Designing a minibinder against a rubrerythrin diiron-binding domain protein

The target is a rubrerythrin diiron-binding domain-containing protein from Candidatus Cloacimonadota.

Target sequence: MAVYSVNEIIELAVQIERNGYAFYHEATKRKGLDDRSLDFLTLLRDQELNHEKTFLNLRDDMDSTMLELSQDWDMVSSYLKTIVESRIFDSEHSAIRMATEASDLRSIVDFAITFEKDTLLFFHALNDAITNPKARQALARIINEEVSHVLRLNDFKKTII

Starting binder sequence: GIEEAKERIDEILERTPIRFIFRMALRALFSDIDSEEDEEIAAYFFRRVMERRPELSETQLRTLQVVLAFLEEEGEEDSELVRAIREALERFRR

The two are predicted to dock like this:
């Protein structure tokens, strides 16, 4: 498992975004959410879905040169494995369970922040390995949105009484 | 303890190619910092990374700026780690 293939990397990215979608979608079902909280969680959910679509489009582009990998791929691949093994949501099922079993909205936000940090670690490591300009541009947009998620989750956390 | 952690950090950084060094710093920055010892270790790690003078992309710089904002909002405005991040960001101002 020292080297991930192009397909394996895209599937990992897709799975990360699906886990995020599943977590946020389940969170929107919580009783007692005010409209602002529901709108915010829904926005994050929908952005995770858009990120998933971006990675699926990269996968469906049959030209694997879109995801050209650097000559240091073995090192980056090993690092990516450690991130995957330590992530808070290891499946859609676990993401849903975490959202369902969270004791309160503050717990939801804390789990979300951990997820977004996991995601940033993964995408920055992936960005170290990708050389194709179009793929790097797409990844840069996703990284910027995930950075915004961390900031907004932190601000949102301050509004919870 | 803390001196042993600093020695491990130095060993890791000597083995890590400069273009990958930022993701190591980011992982340390996202760690739970629950004590003054943890903060000192994180600040040491980050300062050692920046001594290598890595070139940071715009997304890496934005991620660092957001981490700084997060730390400042958590009431750590005067911590050694916050100061180290501010100093690093000053190097990359245009």
């Amino acid at each position: 498992m020292a080297v991930y293939s192009v397909n394996e990397i895209i599937e990992l990215a897709v799975q990360i975004e699906r886990n995020g979608y599943a977590f946020y979608h389940e969170a929107t079902k919580r009783k007692g959410l005010d409209d602002r909280s529901l709108d915010f969680l829904t926005l994050l959910r929908d952005q995770e879905l858009n990120h998933e679509k971006t990675f699926l489009n990269l996968r469906d582009d049959m030209d694997s040169t879109m995801l050209e990998l650097s000559q240091d791929w073995d090192m980056v691949s090993s690092y990516l494995k450690t991130i995957v093994e330590s992530r808070i949501f290891d499946s859609e099922h676990s993401a849903i369970r975490m959202a369902t079993e969270a004791s309160d909205l503050r717990s939801i936000v804390d789990f979300a922040i951990t997820f977004e940090k996991d995601t940033l670690l993964f995408f920055h490591a992936l960005n170290d390995a990708i050389t194709n300009p179009k793929a790097r541009q797409a990844l840069a947009r996703i990284i910027n949105e995930e950075v915004s998620h961390v900031l907004r989750l932190n601000d949102f956390k301050k509004t919870i009484i | 303890g803390i001196e042993e952690a600093k020695e491990r950090i130095d060993e890791i950084l000597e083995r890590t190619p400069i273009r990958f060094i930022f993701r190591m710093a980011l992982r340390a920055l996202f760690s739970d910092i629950d004590s003054e010892e943890d903060e000192e270790i994180a600040a040491y790690f980050f300062r050692r990374v920046m001594e290598r003078r890595p070139e940071l992309s715009e997304t890496q710089l934005r991620t660092l700026q957001v981490v700084l904002a997060f730390l400042e909002e958590e009431g750590e405005e005067d911590s050694e780690l916050v100061r180290a991040i501010r100093e690093a960001l000053e190097r990359f101002r245009r």

All structures and effects described here are computational predictions, evaluated at the binding interface and not measured.

Q: What happens when the binder receives Phe20Lys and Glu73Ala? Phe20 rests against the target's Asp72, Val76 and Asp128, while Glu73 hydrogen bonds to Asn154 and forms a salt bridge with Lys158.

A: The variant scores far below the starting design, which is retained. It has no reliably predicted binding arrangement. Placing a charge beside the target's Val76 may be costly, but this variant alone cannot separate the two replacements.

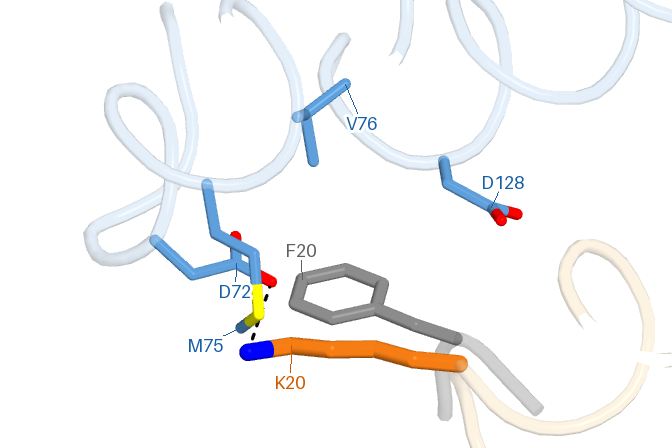
Phe20Lys is shown near the target's Asp72, Val76 and Asp128, with the old side chain gray, the new one orange and target residues blue. In every panel, a dashed line is a polar contact in that particular model; the text counts only contacts that most of the models share.

Q: How do Arg23Phe and Thr59His fare? The binder's Arg23 lies against the target's Tyr79 and Ala125, hydrogen bonds to Tyr79 through its backbone and pairs with Asp128. Thr59 touches the target's Ala140 and Ile143.

A: Together they are predicted to be neutral and are not kept. Phe23 nestles among the target's Tyr79, Ile83, Leu121 and Ala125, and His59 adds a hydrogen bond to Asn127. These gains may offset the loss of Arg23's polar contacts and of binder Arg27's contact with target Leu121.

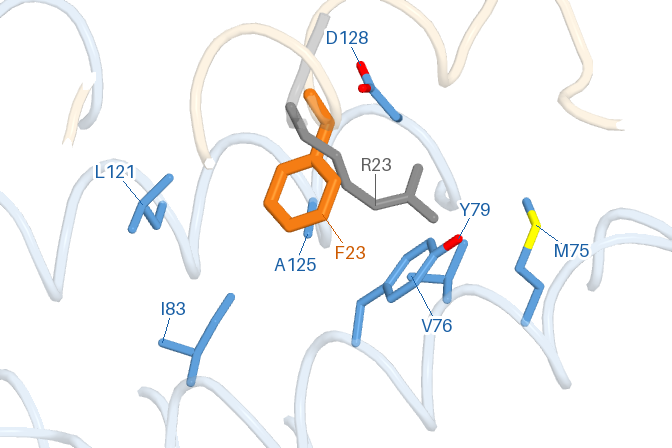
Arg23Phe is shown with the target's Tyr79, Ile83, Leu121, Ala125 and Asp128.

Q: What does Phe20Leu do where the binder's ring meets the target's Asp72, Val76 and Asp128?

A: Predicted affinity is about the same, and Phe20 stays. Leucine reaches the same target residues, suggesting that a sizeable hydrophobic side chain serves here without being aromatic.

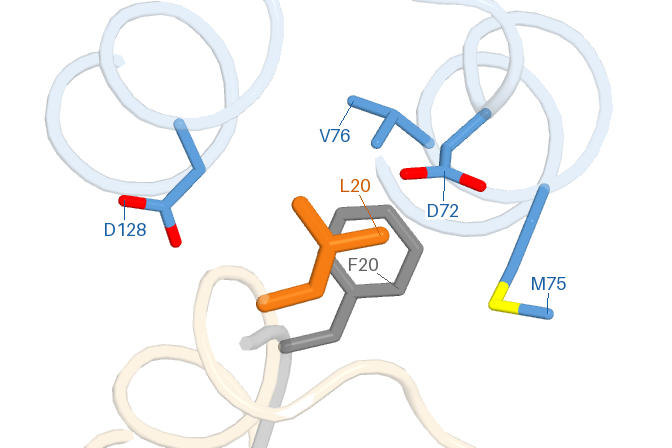
Phe20Leu is shown beside the target's Asp72, Met75, Val76 and Asp128.

Q: What about Leu26Ser, at a binder residue that sits against the target's Leu121 and His124?

A: It is predicted to be strongly deleterious and is dropped. The binder can no longer be placed with confidence. Small, polar serine probably leaves uncovered a greasy patch that leucine buries.

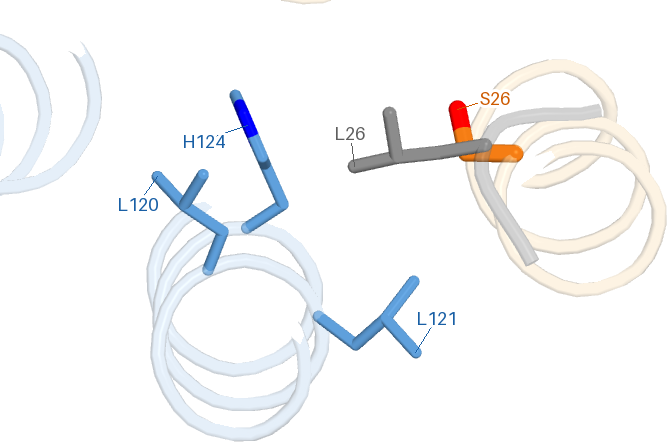
Leu26Ser is shown with the target's Leu120, Leu121 and His124.

Q: What if Arg23Phe is paired with Thr63Asn? The binder's Arg23 engages the target's Tyr79, Ala125 and Asp128, and Thr63 both touches and hydrogen bonds to His124.

A: Predicted affinity falls steeply, so the starting design stands. No dependable model of the complex emerges. Because Phe23 is tolerated alongside His59, suspicion falls on Asn63, which may fit the target's His124 less well than compact threonine, though it is not tested alone.

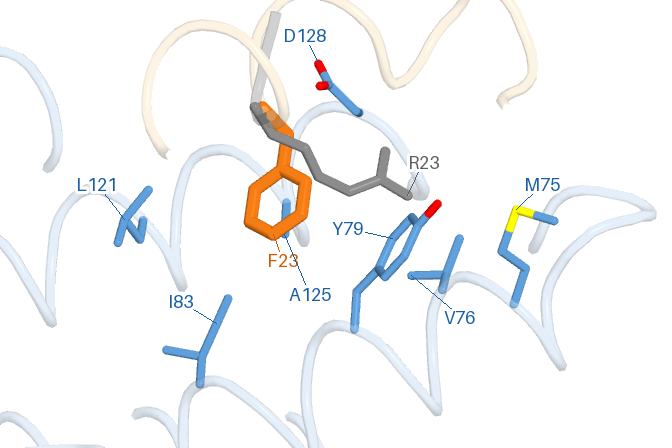
Arg23Phe is shown among the target's Tyr79, Ile83, Leu121, Ala125 and Asp128.

Q: What does Glu73Ala do by itself to the binder position that bonds with the target's Asn154 and Lys158?

A: It scores level with the starting design and is not adopted. Alanine only grazes those residues, so the hydrogen bond and salt bridge appear dispensable, perhaps because water competes for them. This points to Phe20Lys as the likelier source of trouble in the earlier pairing.

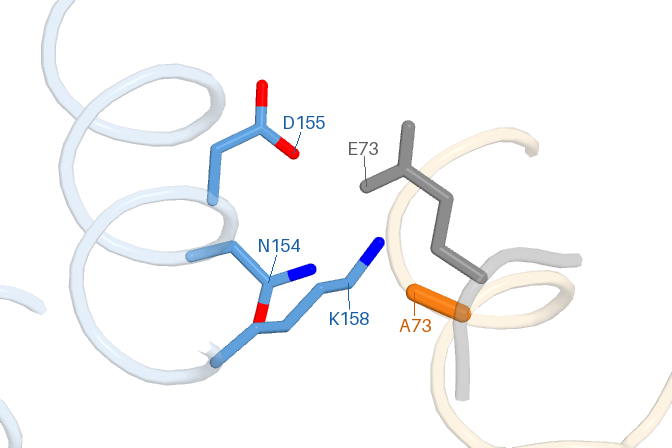
Glu73Ala is shown near the target's Asn154, Asp155 and Lys158.

Q: How does the binder respond to Thr59Ala and Gln60Leu? Thr59 meets the target's Ala140 and Ile143, and Gln60 lies against His124.

A: This variant scores far below the starting design and is discarded. Its position on the target is too uncertain to describe contacts. Lost bulk at binder position 59, lost polarity at 60, or both could be responsible.

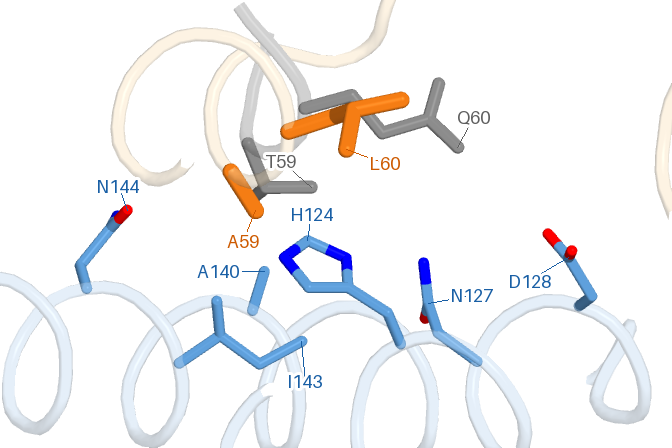
Thr59Ala and Gln60Leu are shown with the target's His124, Asp128, Ala140 and Ile143.

Q: What comes of Pro17Ala and Thr59Ser? The binder's loop residue Pro17 touches the target's Met75, and Thr59 contacts Ala140 and Ile143.

A: The pair is predicted to be deleterious and is left behind. Ala17 loses Met75 and just brushes the target's Asp72. Ser59 keeps Ile143 and hydrogen bonds to Asn144, but loses Ala140. Both replacements remove nonpolar surface, which the new bond may not repay.

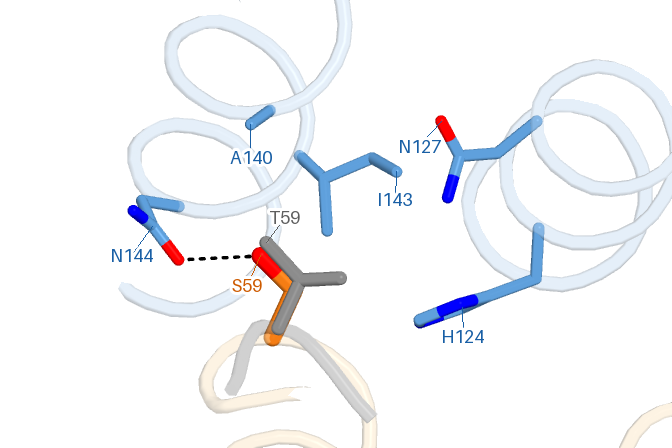
Thr59Ser is shown beside the target's Ala140, Ile143 and Asn144.

Q: What is the effect of Thr59Val with Glu73Asp? The binder's Thr59 sits on the target's Ala140 and Ile143, while Glu73 bonds with Asn154 and Lys158.

A: Predicted affinity rises, making this the best design so far. Both new residues keep their predecessors' contacts, and binder Arg62 gains a hydrogen bond to target Ser148. Valine has a methyl where threonine has a hydroxyl, which plausibly suits its nonpolar neighbours, although Asp73 may also contribute.

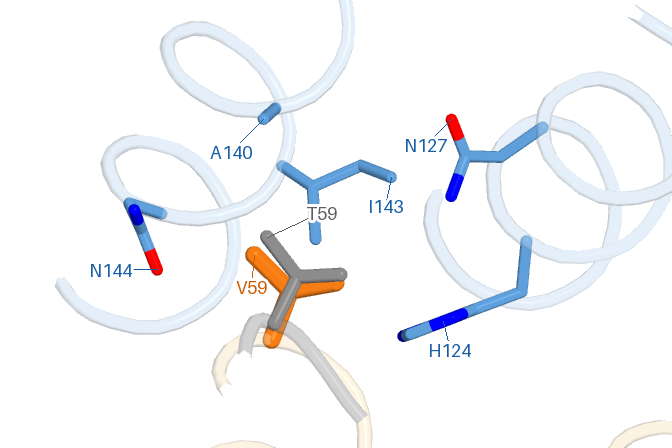
Thr59Val is shown with the target's His124, Ala140 and Ile143.

Q: With Val59 and Asp73 in place, what does Arg23Asn do? The binder's arginine contacts the target's Tyr79 and Ala125 and forms a salt bridge with Asp128.

A: The replacement is predicted to be strongly beneficial and is carried forward. Asn23 keeps the backbone hydrogen bond to Tyr79, touches the target's His124 and hydrogen bonds to Asp128. Binder Phe20 trades Asp72 and Asp128 for the target's Tyr79 and Ala125, and binder Arg62 bonds to target Asn144. The shorter side chain probably lets the ring settle into more hydrophobic surroundings while still giving Asp128 a partner.

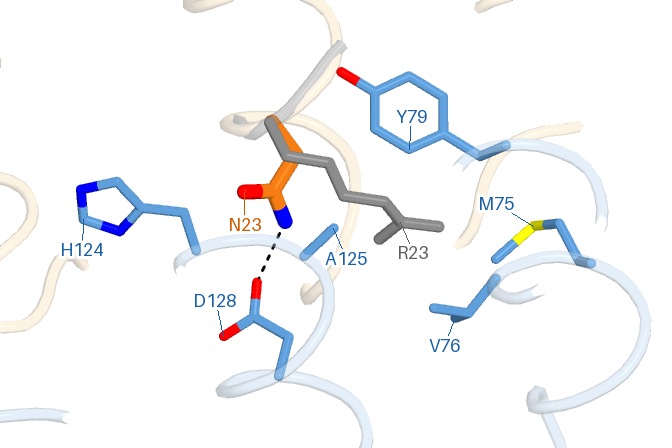
Arg23Asn is shown among the target's Tyr79, His124, Ala125 and Asp128.

Q: What follows from Arg27Gly? The binder's Arg27 stretches across the target's Tyr79, Thr82 and Leu121 and hydrogen bonds to Thr82, including its backbone.

A: The variant scores below the best design so far, so Arg27 remains. Glycine hardly reaches the target, binder Leu26 loses Leu121, and Phe20 returns to its earlier acidic neighbours. Removing the side chain likely costs both packing and polar anchoring, and glycine may also loosen the helix.

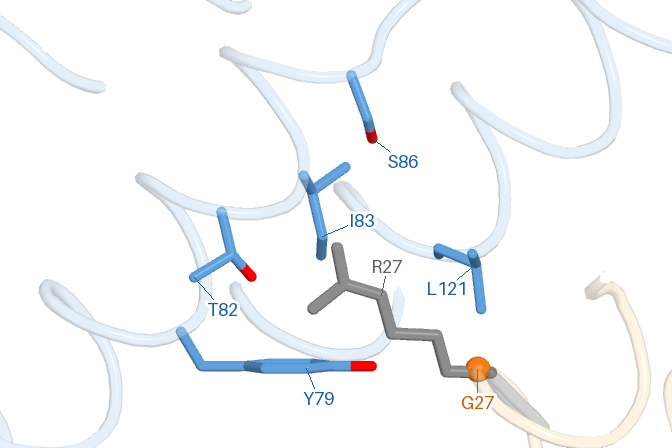
Arg27Gly is shown with the target's Tyr79, Thr82, Ile83 and Leu121.

Q: How does Leu81Ala fare, at a position in the binder's fifth helix with no consistent target contact?

A: Predicted affinity falls, and leucine is retained. Ala81 makes no consistent contact either, but others shift: binder Phe20 loses target Ala125, while binder Thr16 and Arg27 reach Met75 and Ile83, respectively. The contacts offer no clear explanation, though Leu81 may support the binder's own fold.

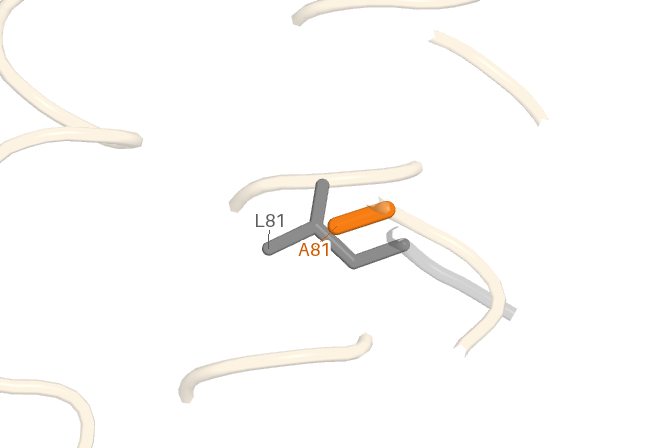
Leu81Ala is shown with no target residue close enough to draw.

Q: What do Met24Leu, Arg62Ala and Phe70Leu do together? The binder's Met24 touches the target's Tyr79, Arg62 contacts Val147 and hydrogen bonds to Asn144, and Phe70 lies against Ile113, Lys117, Val150 and Asn154.

A: The combination scores above the best design so far and takes its place. Leu24 keeps Tyr79, Ala62 makes only glancing contact, and Leu70 retains Val150 and Asn154. Binder Arg27 also reaches target Ile83. More compact side chains may let the helices seat better, but no single replacement can be credited.

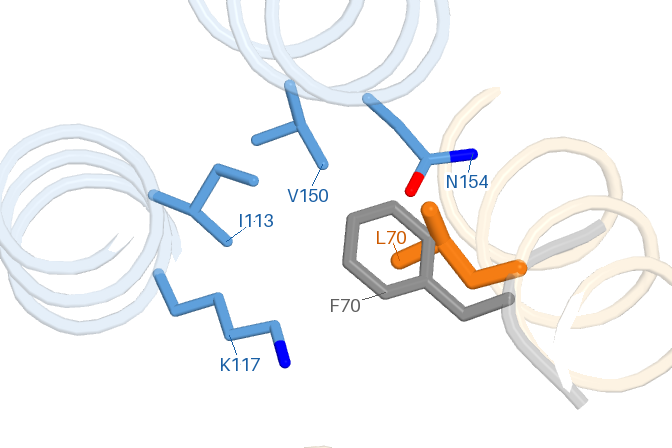
Phe70Leu is shown near the target's Ile113, Lys117, Val150 and Asn154.

Q: What about adding Arg19Tyr, Leu26Tyr and Val66Met? The binder's Arg19 hydrogen bonds to the target's Ser70 and forms a salt bridge with Asp72. Leu26 covers the target's Leu121 and His124, and Val66 meets Val147, Val150 and Leu151.

A: The set is predicted to be strongly deleterious, and none of it is kept. Tyr19 hydrogen bonds to Asp72 but cannot form the salt bridge. Tyr26 leaves His124 and bonds to the backbone of target Lys117, and both it and Met66 reach target Leu120. Meanwhile, binder Arg27 loses the target's Tyr79, Thr82 and Ile83. Extra bulk may be displacing the helix, compounding the lost charge pair.

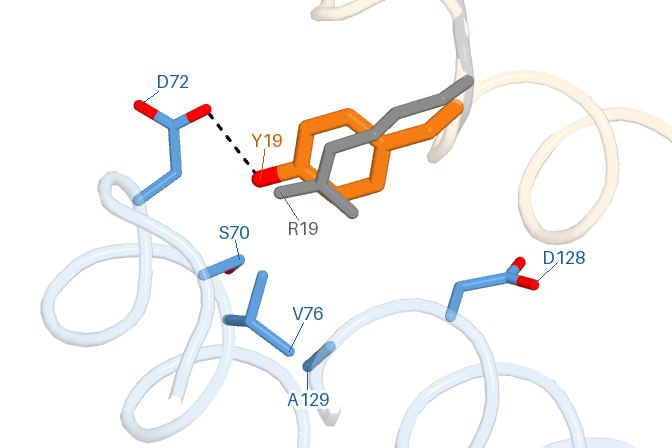
Arg19Tyr is shown with the target's Ser70, Asp72, Val76 and Asp128.

Q: What does Leu24Glu do where the binder's leucine leans on the target's Tyr79?

A: It scores below the best design so far and is set aside. Glu24 still touches Tyr79 and adds a hydrogen bond to it. However, binder Arg19, Arg27 and Thr63 lose contacts with target Ser70, Ile83 and His124, respectively. The aromatic ring seems better served by a nonpolar neighbour, such as leucine or methionine, than by a charge.

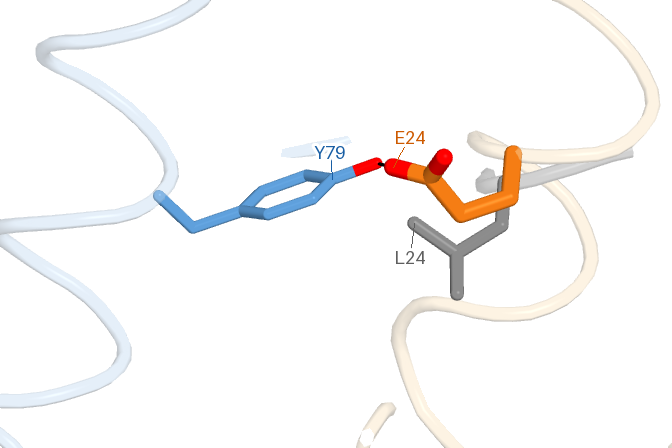
Leu24Glu is shown beside the target's Tyr79.

Q: How do Arg19Leu, Asn23Asp and Arg27Met fare? The binder's Arg19 bonds with the target's Ser70 and Asp72, and Asn23 with Tyr79, Ala125 and Asp128. Arg27 bonds to Thr82 while lying across Tyr79, Ile83 and Leu121.

A: Predicted affinity drops sharply, and the best design so far is unchanged. Leu19 moves to the target's Val76 and Asp128, and Met27 keeps only Tyr79. Asp23 still bonds to Tyr79 and Ala125 but loses Asp128. Removing two positive charges and adding a negative one probably suits this acidic region poorly, although the individual effects are unresolved.

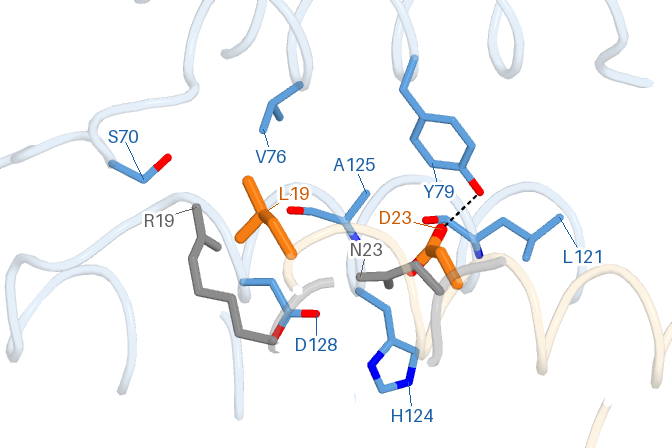
Asn23Asp and Arg19Leu are shown with the target's Ser70, Val76, Tyr79, Ala125 and Asp128.

Q: What happens with Arg27Glu and Val66Ile? The binder's Arg27 spans the target's Tyr79, Thr82, Ile83 and Leu121, and Val66 contacts Val147, Val150 and Leu151.

A: The pair is predicted to be deleterious and is not carried forward. Ile66 keeps valine's contacts, whereas Glu27 bonds to Tyr79 and touches Leu121 but loses Thr82 and Ile83. Binder Phe20 again slips from Tyr79 and Ala125, as it does with Gly27. That resemblance suggests the loss of arginine matters more, without clearing Ile66.

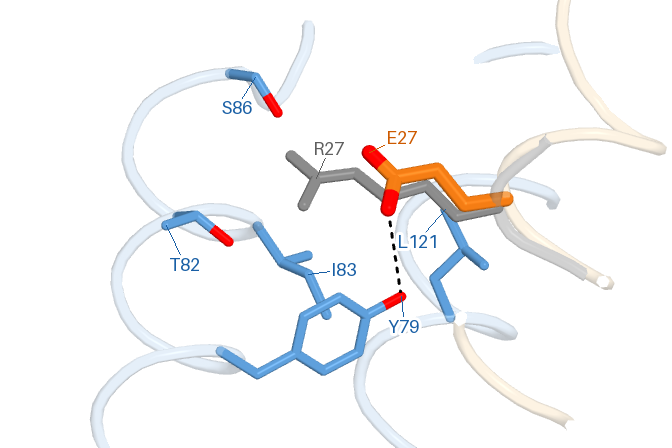
Arg27Glu is shown among the target's Tyr79, Thr82, Ile83 and Leu121.

Q: Which design is best overall?

A: It is the one carrying Arg23Asn, Met24Leu, Thr59Val, Arg62Ala, Phe70Leu and Glu73Asp. It scores far above the starting design, and its interface is predicted with confidence.

Final binder sequence: GIEEAKERIDEILERTPIRFIFNLALRALFSDIDSEEDEEIAAYFFRRVMERRPELSEVQLATLQVVLALLEDEGEEDSELVRAIREALERFRR

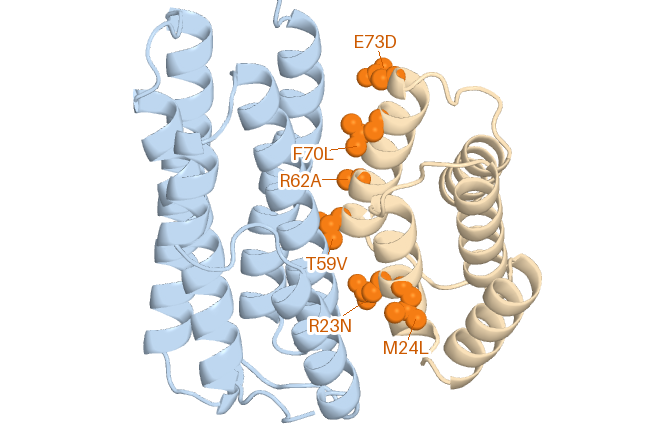
The whole final complex is shown with the target pale blue, the binder pale orange and side chains that differ from the start as orange spheres.

Q: What does this target want from a binder?

A: The predictions favor two helices with closely fitting hydrophobic side chains and a few well-placed polar groups. On the binder's second helix, they favor a sizeable hydrophobic residue at 20, leucine at 24 against target Tyr79, and leucine at 26 over target Leu121 and His124. The neighbouring binder Phe30, never varied, covers the target's Lys117, Leu120 and Leu121. The clearest single gain is short, neutral Asn23 facing target Asp128. Arginine is favored at binder position 27, reaching target Thr82, and more tentatively at 19, pairing with target Asp72.

On the binder's fourth helix, the predictions favor Val59, Val66 and Leu70 along the target surface from Ala140 to Asn154, with Gln60 and Thr63 meeting target His124. These preferences come from combined replacements and are less certain. Binder Arg62 and the salt bridge from position 73 appear dispensable.

The predictions disfavor stripping down binder Leu26, Arg27 or Leu81, even though Leu81 has no consistent contact with the target. They also disfavor an acid at binder position 24 and, less conclusively, lysine at 20, acids at 23 or 27, and added bulk at 26 and 66. An extra hydrogen bond seems to be worth little when the surrounding fit suffers.